# Mutating a nanobody against a STAS domain-containing protein

The target is a STAS domain-containing protein from Streptosporangiales.

Target sequence: MYDRRPPRSRMTFETDDRARVTLVSHPFGLRITGEIDRGNRHLLAGALTWALLAGSHDIRLDLSGLTFIDVAGMRLIVTAAARLSSDREVILDPISPAVRRVLSLTGWDQAPGLRVCS

Starting nanobody, numbered sequentially along the chain: QVQLVESGGGLVQAGGSLRLSCAASGRTSSIKVMAWFRQAPGKEREFVAAVFGKRIRLYADSVKGRFTISRDNAKNTVFLQMNSLKPEDTAVYYCAAGDKVGWPDDPDNYPYWGQGTQVTVSS

This is the structural model for those sequences.
């Protein structure tokens, strides 16, 4: 997506007090901090849905502040990547130790539509 | 083909609360996103909050934790609950609606707008 407007104030999705999901521009995507588990995973799903629909370009996820994520939470990200057209990717950049651990356990760093940057 | 009508504005002291309503009529089945913007004198119109579908909600960081957007799908109505109001919240508040998802703070993504309702917060 080409966006000619100057950067705007941060916009944050409704989540609980354990996680924060921020819509970012330049590059287009989400910043996710805190902890994602069964209690708030549905809120991450909503933010990913908005990001999927709002743009036509790659979706970059800044996961550096994500201190915990369960396998089901990571599956939401992998599923979002699989829903993109073949010319788009979900790019995990940067990742946290929690994310690296789940990717190692699952092998999902090889998933269709997903690119992992360290 | 969509008409939006805001209500609920008024004068309130700092620390107080107001609830804005926006009723949509016409071809409302095409509405995907409803949002609130505001414009203070001498400033550009700025994004406040948006809701996509039933439960996906997004807020400008300046109002997060104080304002809550909600939607009554049965009545095609969106609400903005404004708590802990500050003089800086003084503005005309506009309801907006769009038929597709896009950047929430880009007014060009919202073809439909209400007339606005004045909110004044005194110190």
């Amino acid at each position: 997506m080409y966006d000619r407007r100057p950067p705007r104030s941060r916009m944050t999705f409704e989540t609980d007090d354990r996680a924060r999901v921020t819509l970012v521009s330049h590059p287009f995507g989400l910043r996710i901090t805190g902890e994602i588990d069964r209690g708030n995973r549905h809120l991450l799903a909503g933010a990913l849905t908005w990001a999927l629909l709002a743009g036509s370009h790659d979706i970059r996820l800044d996961l550096s502040g994500l201190t915990f994520i369960d396998v089901a939470g990571m599956r939401l990200i992998v599923t979002a990547a699989a829903r993109l057209s073949s010319d788009r990717e979900v790019i995990l950049d940067p990742i946290s130790p929690a994310v690296r651990r789940v990717l190692s356990l699952t092998g999902w760093d090889q998933a269709p539509g997903l690119r992992v940057c360290s | 083909q969509v008409q939006l009508v805001e209500s609920g504005g008024g004068l309130v002291q700092a620390g107080g609360s107001l609830r804005l309503s926006c009723a949509a009529s016409g071809r409302t089945s095409s509405i995907k996103v409803m949002a609130w913007f505001r414009q203070a004198p001498g400033k550009e119109r700025e994004f406040v909050a948006a809701v996509f579908g039933k439960r996906i909600r997004l807020y400008a960081d300046s109002v997060k934790g104080r304002f809550t957007i909600s939607r009554d799908n049965a009545k095609n109505t969106v609400f903005l609950q404004m708590n802990s109001l500050k003089p800086e919240d003084t503005a005309v508040y506009y309801c907006a609606a769009g038929d597709k998802v896009g950047w929430p703070d880009d007014p060009d993504n919202y073809p439909y707008w209400g007339q606005g309702t004045q909110v004044t917060v005194s110190s």

Every structure and binding outcome here is a computed prediction, and none has been measured.

## Y59S

Is binding to the target preserved in the Y59S mutant?

Prediction: Preserved and improved.

Tyr59, in the binder's CDR2, makes a backbone-to-backbone hydrogen bond with the target's Thr12 and rests against Glu14. Serine keeps the hydrogen bond and gives up Glu14. Nearby, the binder's Lys64 reaches the target's Arg20, while its Phe52, Ile56 and Leu58 lose touch with Leu53, Trp50 and Thr12, respectively.

These contacts don't readily explain the gain, though a small neutral side chain may let the paired backbones settle more comfortably. Y59S becomes the baseline.

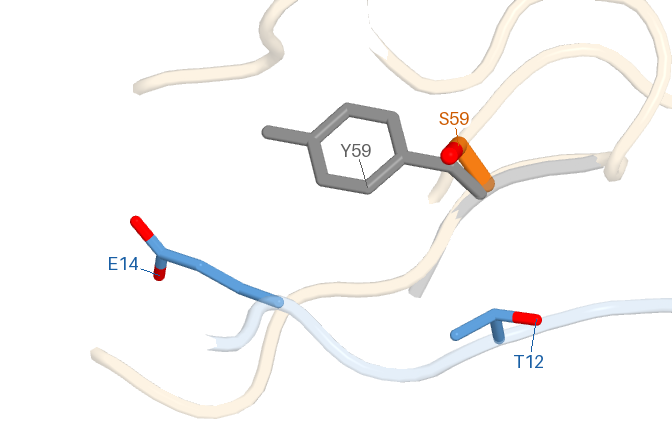
Y59S beside Thr12 and Glu14, with the old side chain in gray, the new one in orange and the target's residues in blue. These views use one predicted model apiece and draw its polar contacts as dashes; the text counts only contacts that most of the models share.

## S59D

True or false: the S59D mutant and the baseline bind the target about equally?

Prediction: False; the mutant binds far worse.

Aspartate retains the backbone hydrogen bond to the target's Thr12. Elsewhere, the binder's Lys64 leaves Arg20, and its Asp106 gains a salt bridge with Arg5. Little in that accounts for such a drop. One possibility is charge, since the new carboxylate could be repelled by the target's nearby Glu14. Ser59 stays.

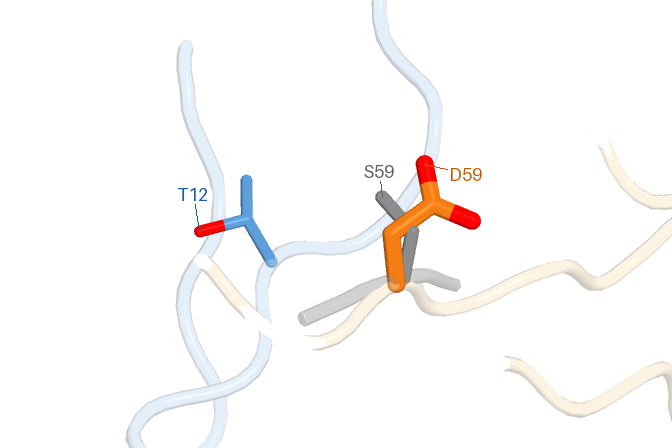
S59D with the target's Thr12.

## I56N

Does I56N affect how the nanobody binds the target?

Prediction: It seems to, and binding weakens.

Ile56 in CDR2 fits between the target's strand residue Phe13 and its helix residues Gly46 and Thr49. Asparagine touches only Gly46, and the binder's Val101 also loses Ala54. A polar amide is probably a poor substitute for a branched hydrocarbon in this niche, so the baseline keeps isoleucine.

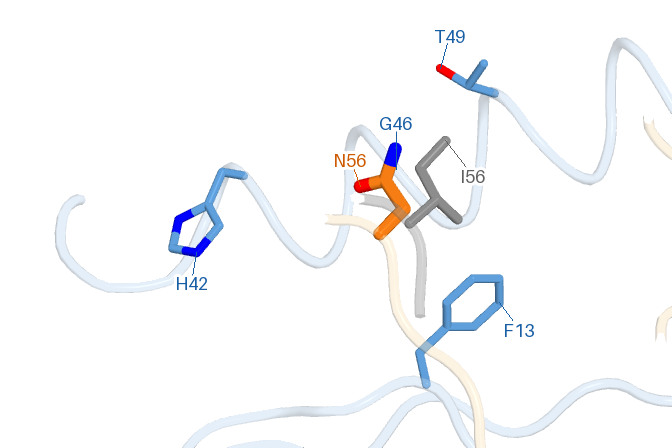
I56N among the target's Phe13, His42, Gly46 and Thr49.

## W103L

Is binding gained or reduced with W103L?

Prediction: Neither; it's essentially unchanged.

Trp103 in CDR3 spreads across the target's Met11, Leu23, Ser25, Phe28 and Trp50. Leucine holds on to Phe28 alone. The rest of the binder adjusts: Val33 and Ala50 meet the target's Trp50 and Phe52 regains Leu53, while Ile56 loses Thr49, Lys64 loses Arg20 and Val101 loses Ala54.

The new hydrophobic contacts may make up for the missing ring, so a broad footprint need not make a residue essential. With no predicted gain, Trp103 remains.

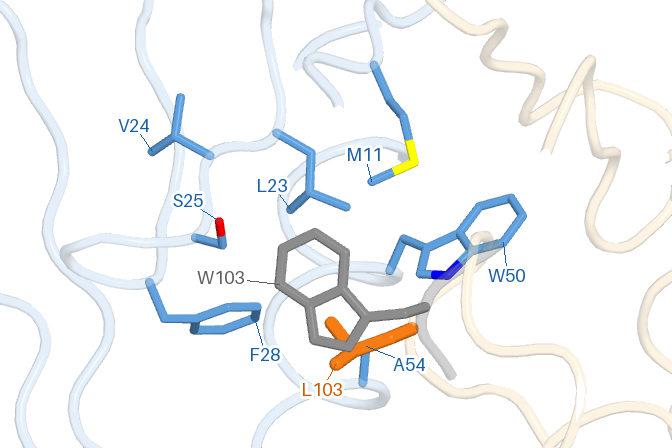
W103L and surrounding target residues, including Met11, Leu23, Phe28 and Trp50.

## R57L

Is the R57L mutant a better binder, a worse binder or equivalent?

Prediction: Equivalent.

Arg57 in CDR2 pairs its backbone with the target's Glu14, lies against that residue and forms a salt bridge with it. Leucine keeps the backbone hydrogen bond and the packing, losing only the salt bridge. The charge pair appears dispensable, as it often is where water competes for both partners. The baseline retains Arg57.

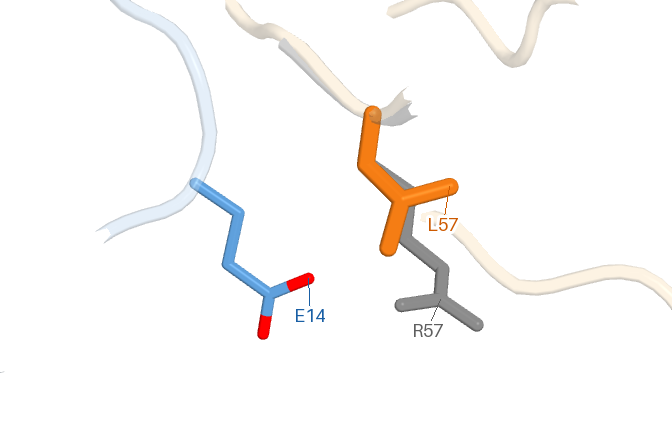
R57L next to the target's Glu14.

## D105Y

Does binding hold up in the D105Y mutant?

Prediction: No, it's greatly reduced.

Asp105 in CDR3 touches the target's Met11 and has a hydrogen bond to Arg8 that involves the backbone. Tyrosine keeps Met11 and reaches Pro7, but the hydrogen bond disappears. The binder's Trp103 also loses Met11, although Phe52 gains Leu53 and Val101 gains Trp50.

A small acid plausibly suits this arginine-rich stretch of the target better than a bulky, neutral ring does. The mutation is dropped.

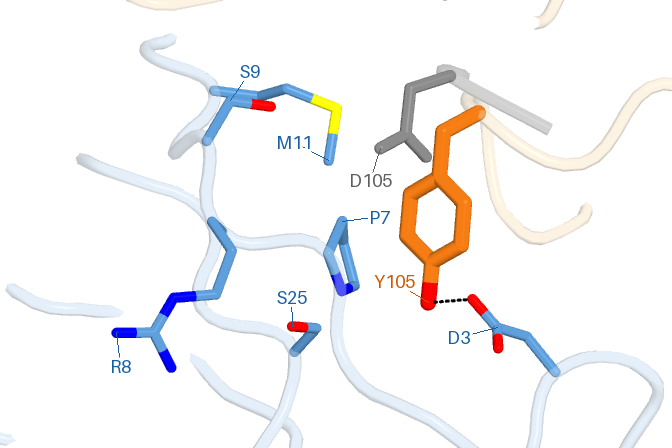
D105Y near target residues including Pro7, Arg8 and Met11.

## P104E

The P104E mutant and the baseline bind about equally: true or false?

Prediction: False; the mutant binds much worse.

Pro104 in CDR3 nestles against the target's Met11, Leu23 and Trp50. With glutamate, the model cannot place the nanobody reliably, so there are no new contacts to interpret. The mutation puts a charge against a hydrophobic patch and removes a ring that stiffens the loop. Either could be responsible, and proline stays.

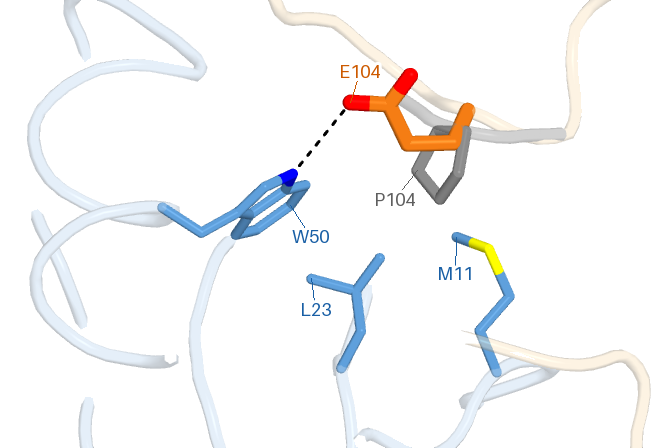
P104E with the target's Met11, Leu23 and Trp50.

## V101A

Does V101A make a difference to binding?

Prediction: It seems to, with binding weakening sharply.

Val101 in CDR3 covers Leu53 and Ala54 on the target's helix. Alanine still touches Leu53 but falls short of Ala54, and a new contact between the binder's Phe52 and Leu53 does not rescue it. The penalty is large for such a small trim, suggesting that valine's branches seal this edge of the interface or help shape the loop. Val101 is kept.

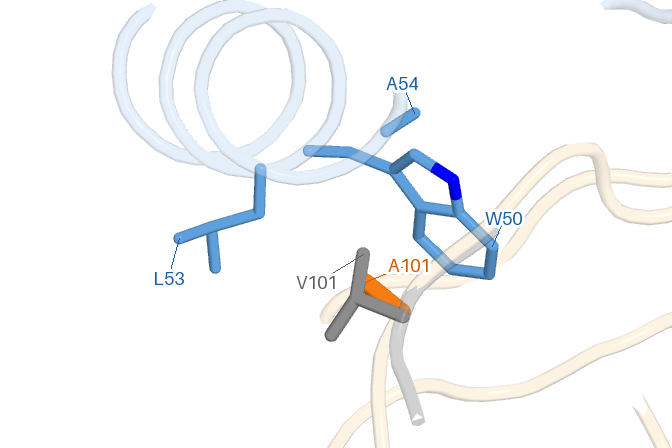
V101A against the target's Trp50, Leu53 and Ala54.

## I56F

Does the nanobody gain or lose binding with I56F?

Prediction: It loses a great deal.

Phenylalanine is larger than isoleucine, yet it contacts only the target's Gly46, giving up Phe13 and Thr49. Asparagine lost the same partners, so hydrophobicity alone is apparently not enough. The rigid, flat ring probably cannot enter the space that isoleucine fills. The baseline is unchanged.

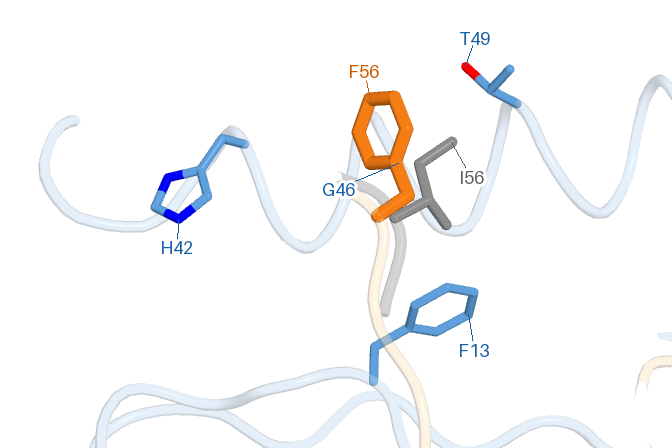
I56F among the target's Phe13, His42, Gly46 and Thr49.

## L58R

How does the L58R mutant rate: better, worse or equivalent?

Prediction: A far worse binder.

Leu58 in CDR2 lies against the target's Met11 and Phe13, between binder residues whose backbones pair with the target. The arginine mutant yields no trustworthy model of the complex. A likely reason is that a long, charged side chain cannot be accommodated on this nonpolar surface without crowding it or losing its water. Arginine is not carried forward.

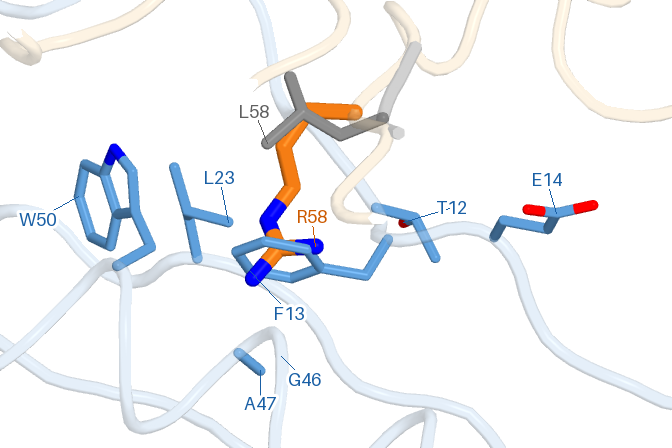
The L58R mutant laid onto the baseline's pose, with target residues including Phe13, Leu23 and Trp50.

## R57A

Is binding preserved in the R57A mutant?

Prediction: No, it's reduced.

Like leucine, alanine keeps the backbone hydrogen bond and contact with the target's Glu14 while losing the salt bridge. The binder's Val33, Ala50 and Ile56 gain the target's Trp50, but Ile56 loses Thr49 and Val101 loses Ala54.

Because leucine is tolerated, missing charge alone is an unlikely explanation. Position 57 may need enough side chain to cover Glu14 or steady the backbone. Arg57 stays.

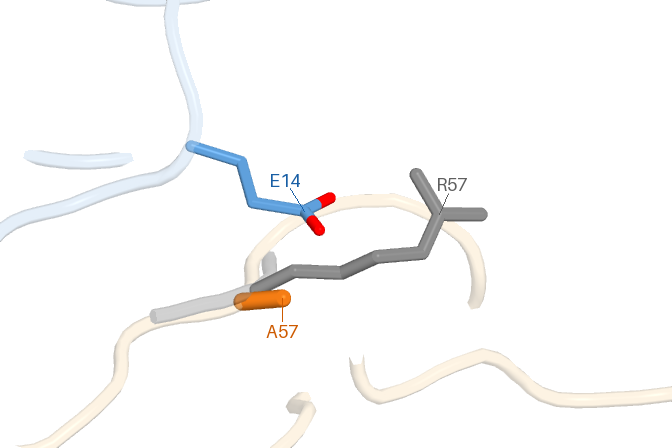
R57A next to the target's Glu14.

## F52H

True or false: the F52H mutant binds about as well as the baseline?

Prediction: False; it binds worse.

Phe52 in CDR2 leans on the target's Trp50. Histidine does too, and the binder's Val33, Ile56 and Leu58 also come into contact with that tryptophan. Extra neighbors evidently don't guarantee a better interface. Histidine's smaller, more polar ring may simply be a poorer partner for the indole, and the baseline keeps phenylalanine.

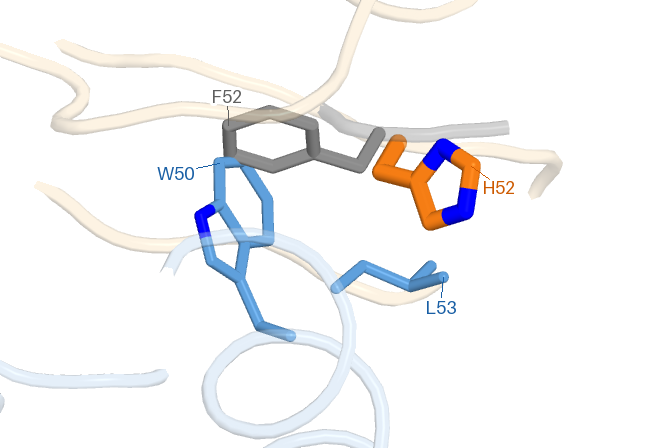
F52H with the target's Trp50 and Leu53.

## F52W

Does F52W change how well the nanobody binds?

Prediction: It appears to, and binding gets weaker.

Tryptophan meets the target's Trp50 just as phenylalanine does, and no other contacts change, so the contacts leave this result unexplained. Taken with histidine, it hints that the site prefers the size and wholly nonpolar character of a phenyl ring. Phe52 remains.

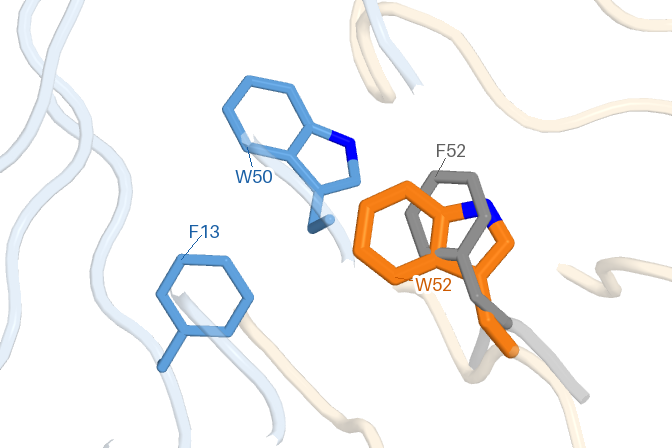
F52W with the target's Phe13 and Trp50.

## I56T

Is binding gained or reduced with I56T?

Prediction: Reduced.

Threonine branches like isoleucine and keeps the target's Phe13 and Gly46, trading Thr49 for Trp50. The binder's Phe52 picks up Thr49, Arg55 reaches His42, and Val101 meets Trp50. Despite these additions, a shorter side chain bearing a hydroxyl probably fills the niche less well. Together, the mutants at this position suggest that both shape and hydrophobicity matter. Ile56 is retained.

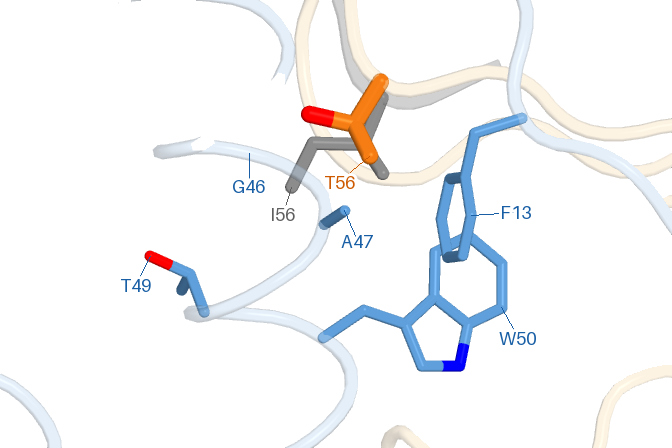
I56T among target residues including Phe13, Gly46, Thr49 and Trp50.

## F52G

Is the F52G mutant better than the baseline, worse or equivalent?

Prediction: A much worse binder.

Without a side chain, position 52 only grazes the target's Trp50. The binder's Val33, Ile56 and Leu58 gain contact with that tryptophan, while Ile56 loses Thr49 and Val101 loses Ala54. Removing the ring costs more than swapping it for another, probably because it leaves a gap, and glycine may also loosen CDR2. The mutation is set aside.

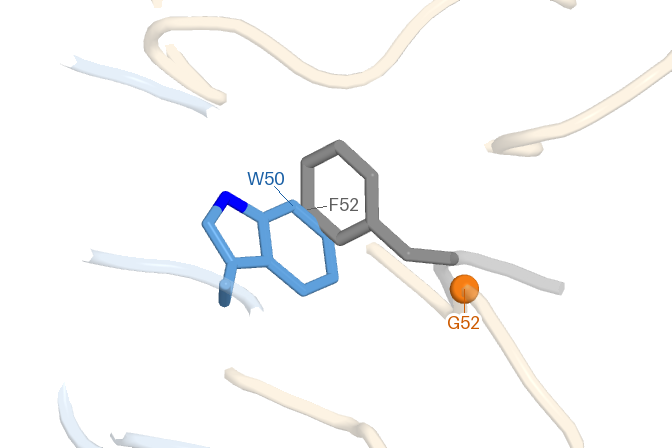
F52G beside the target's Trp50.

## L58I

Does the L58I mutant preserve binding to the target?

Prediction: Yes, and binding improves.

Leucine touches the target's Met11 and Phe13. Isoleucine keeps Phe13 and exchanges Met11 for Leu23 and Trp50. In the binder's CDR3, Trp103 gains Val24 and Pro104 loses Trp50.

The two side chains are isomers, so the benefit presumably comes from shape. Branching closer to the backbone seems to direct the hydrocarbon into the cluster where the target's strands meet its helix. L58I joins Y59S in the baseline.

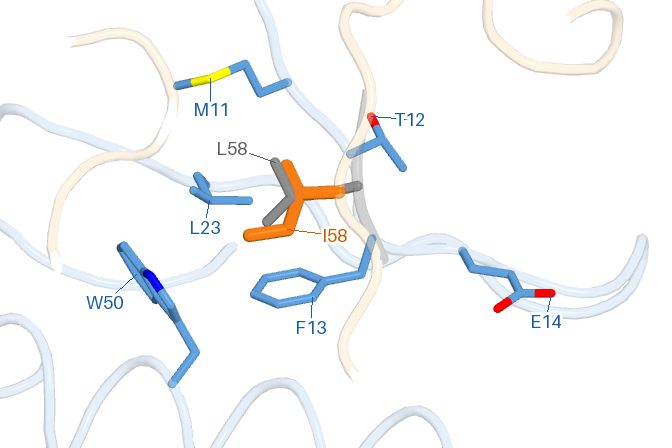
L58I and surrounding target residues, including Met11, Phe13, Leu23 and Trp50.

## I58S

The I58S mutant and the baseline bind about equally: true or false?

Prediction: False; the mutant binds far worse.

Serine replaces the side chain that spans the target's Phe13, Leu23 and Trp50, and the modeled complex becomes too uncertain to interpret. A small hydroxyl group would probably leave that hydrophobic space unfilled. Alongside the arginine result, this points to a need for a nonpolar side chain at position 58. Ile58 stays.

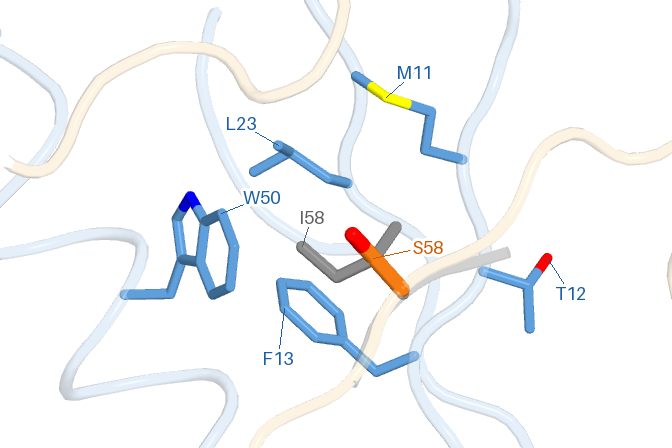
I58S with target residues including Phe13, Leu23 and Trp50.

## The final design

The best design overall carries Y59S and L58I. It is predicted to bind far better than the starting nanobody, and its interface is modeled with confidence.

Final sequence: QVQLVESGGGLVQAGGSLRLSCAASGRTSSIKVMAWFRQAPGKEREFVAAVFGKRIRISADSVKGRFTISRDNAKNTVFLQMNSLKPEDTAVYYCAAGDKVGWPDDPDNYPYWGQGTQVTVSS

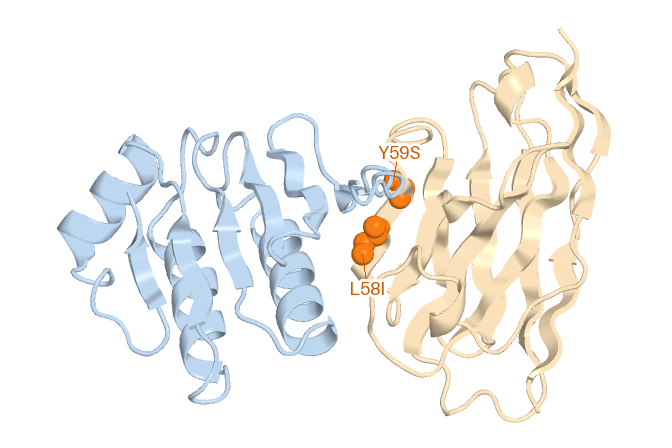
The final complex, with the target in pale blue, the binder in pale orange and the side chains changed by Y59S and L58I as orange spheres.

## What this target wants from a binder

The predictions favor a close nonpolar fit over the target's Met11, Phe13, Leu23 and the helix around Trp50. On the binder, that means isoleucine at 56 and 58, phenylalanine at 52, valine at 101 and proline at 104. Position 103 is more forgiving, accepting either tryptophan or leucine.

Beside this patch, the modeled binder pairs its backbone with the target's Glu14, Thr12 and Arg10 through positions 57, 59 and 61. The predictions favor a substantial side chain at 57, charged or not, and a small neutral serine at 59. They also favor keeping Asp105, which forms a salt bridge with the target's Arg8 in the final model. The binder's Phe47, Asp61, Lys64 and Gly102 make contacts too, but their side-chain preferences are untested.

The changes to avoid, by these predictions, are charged or polar groups in the hydrophobic patch, an acid at 59, trimming at 52, 57 or 101, and oversized rings at 52, 56 or 105.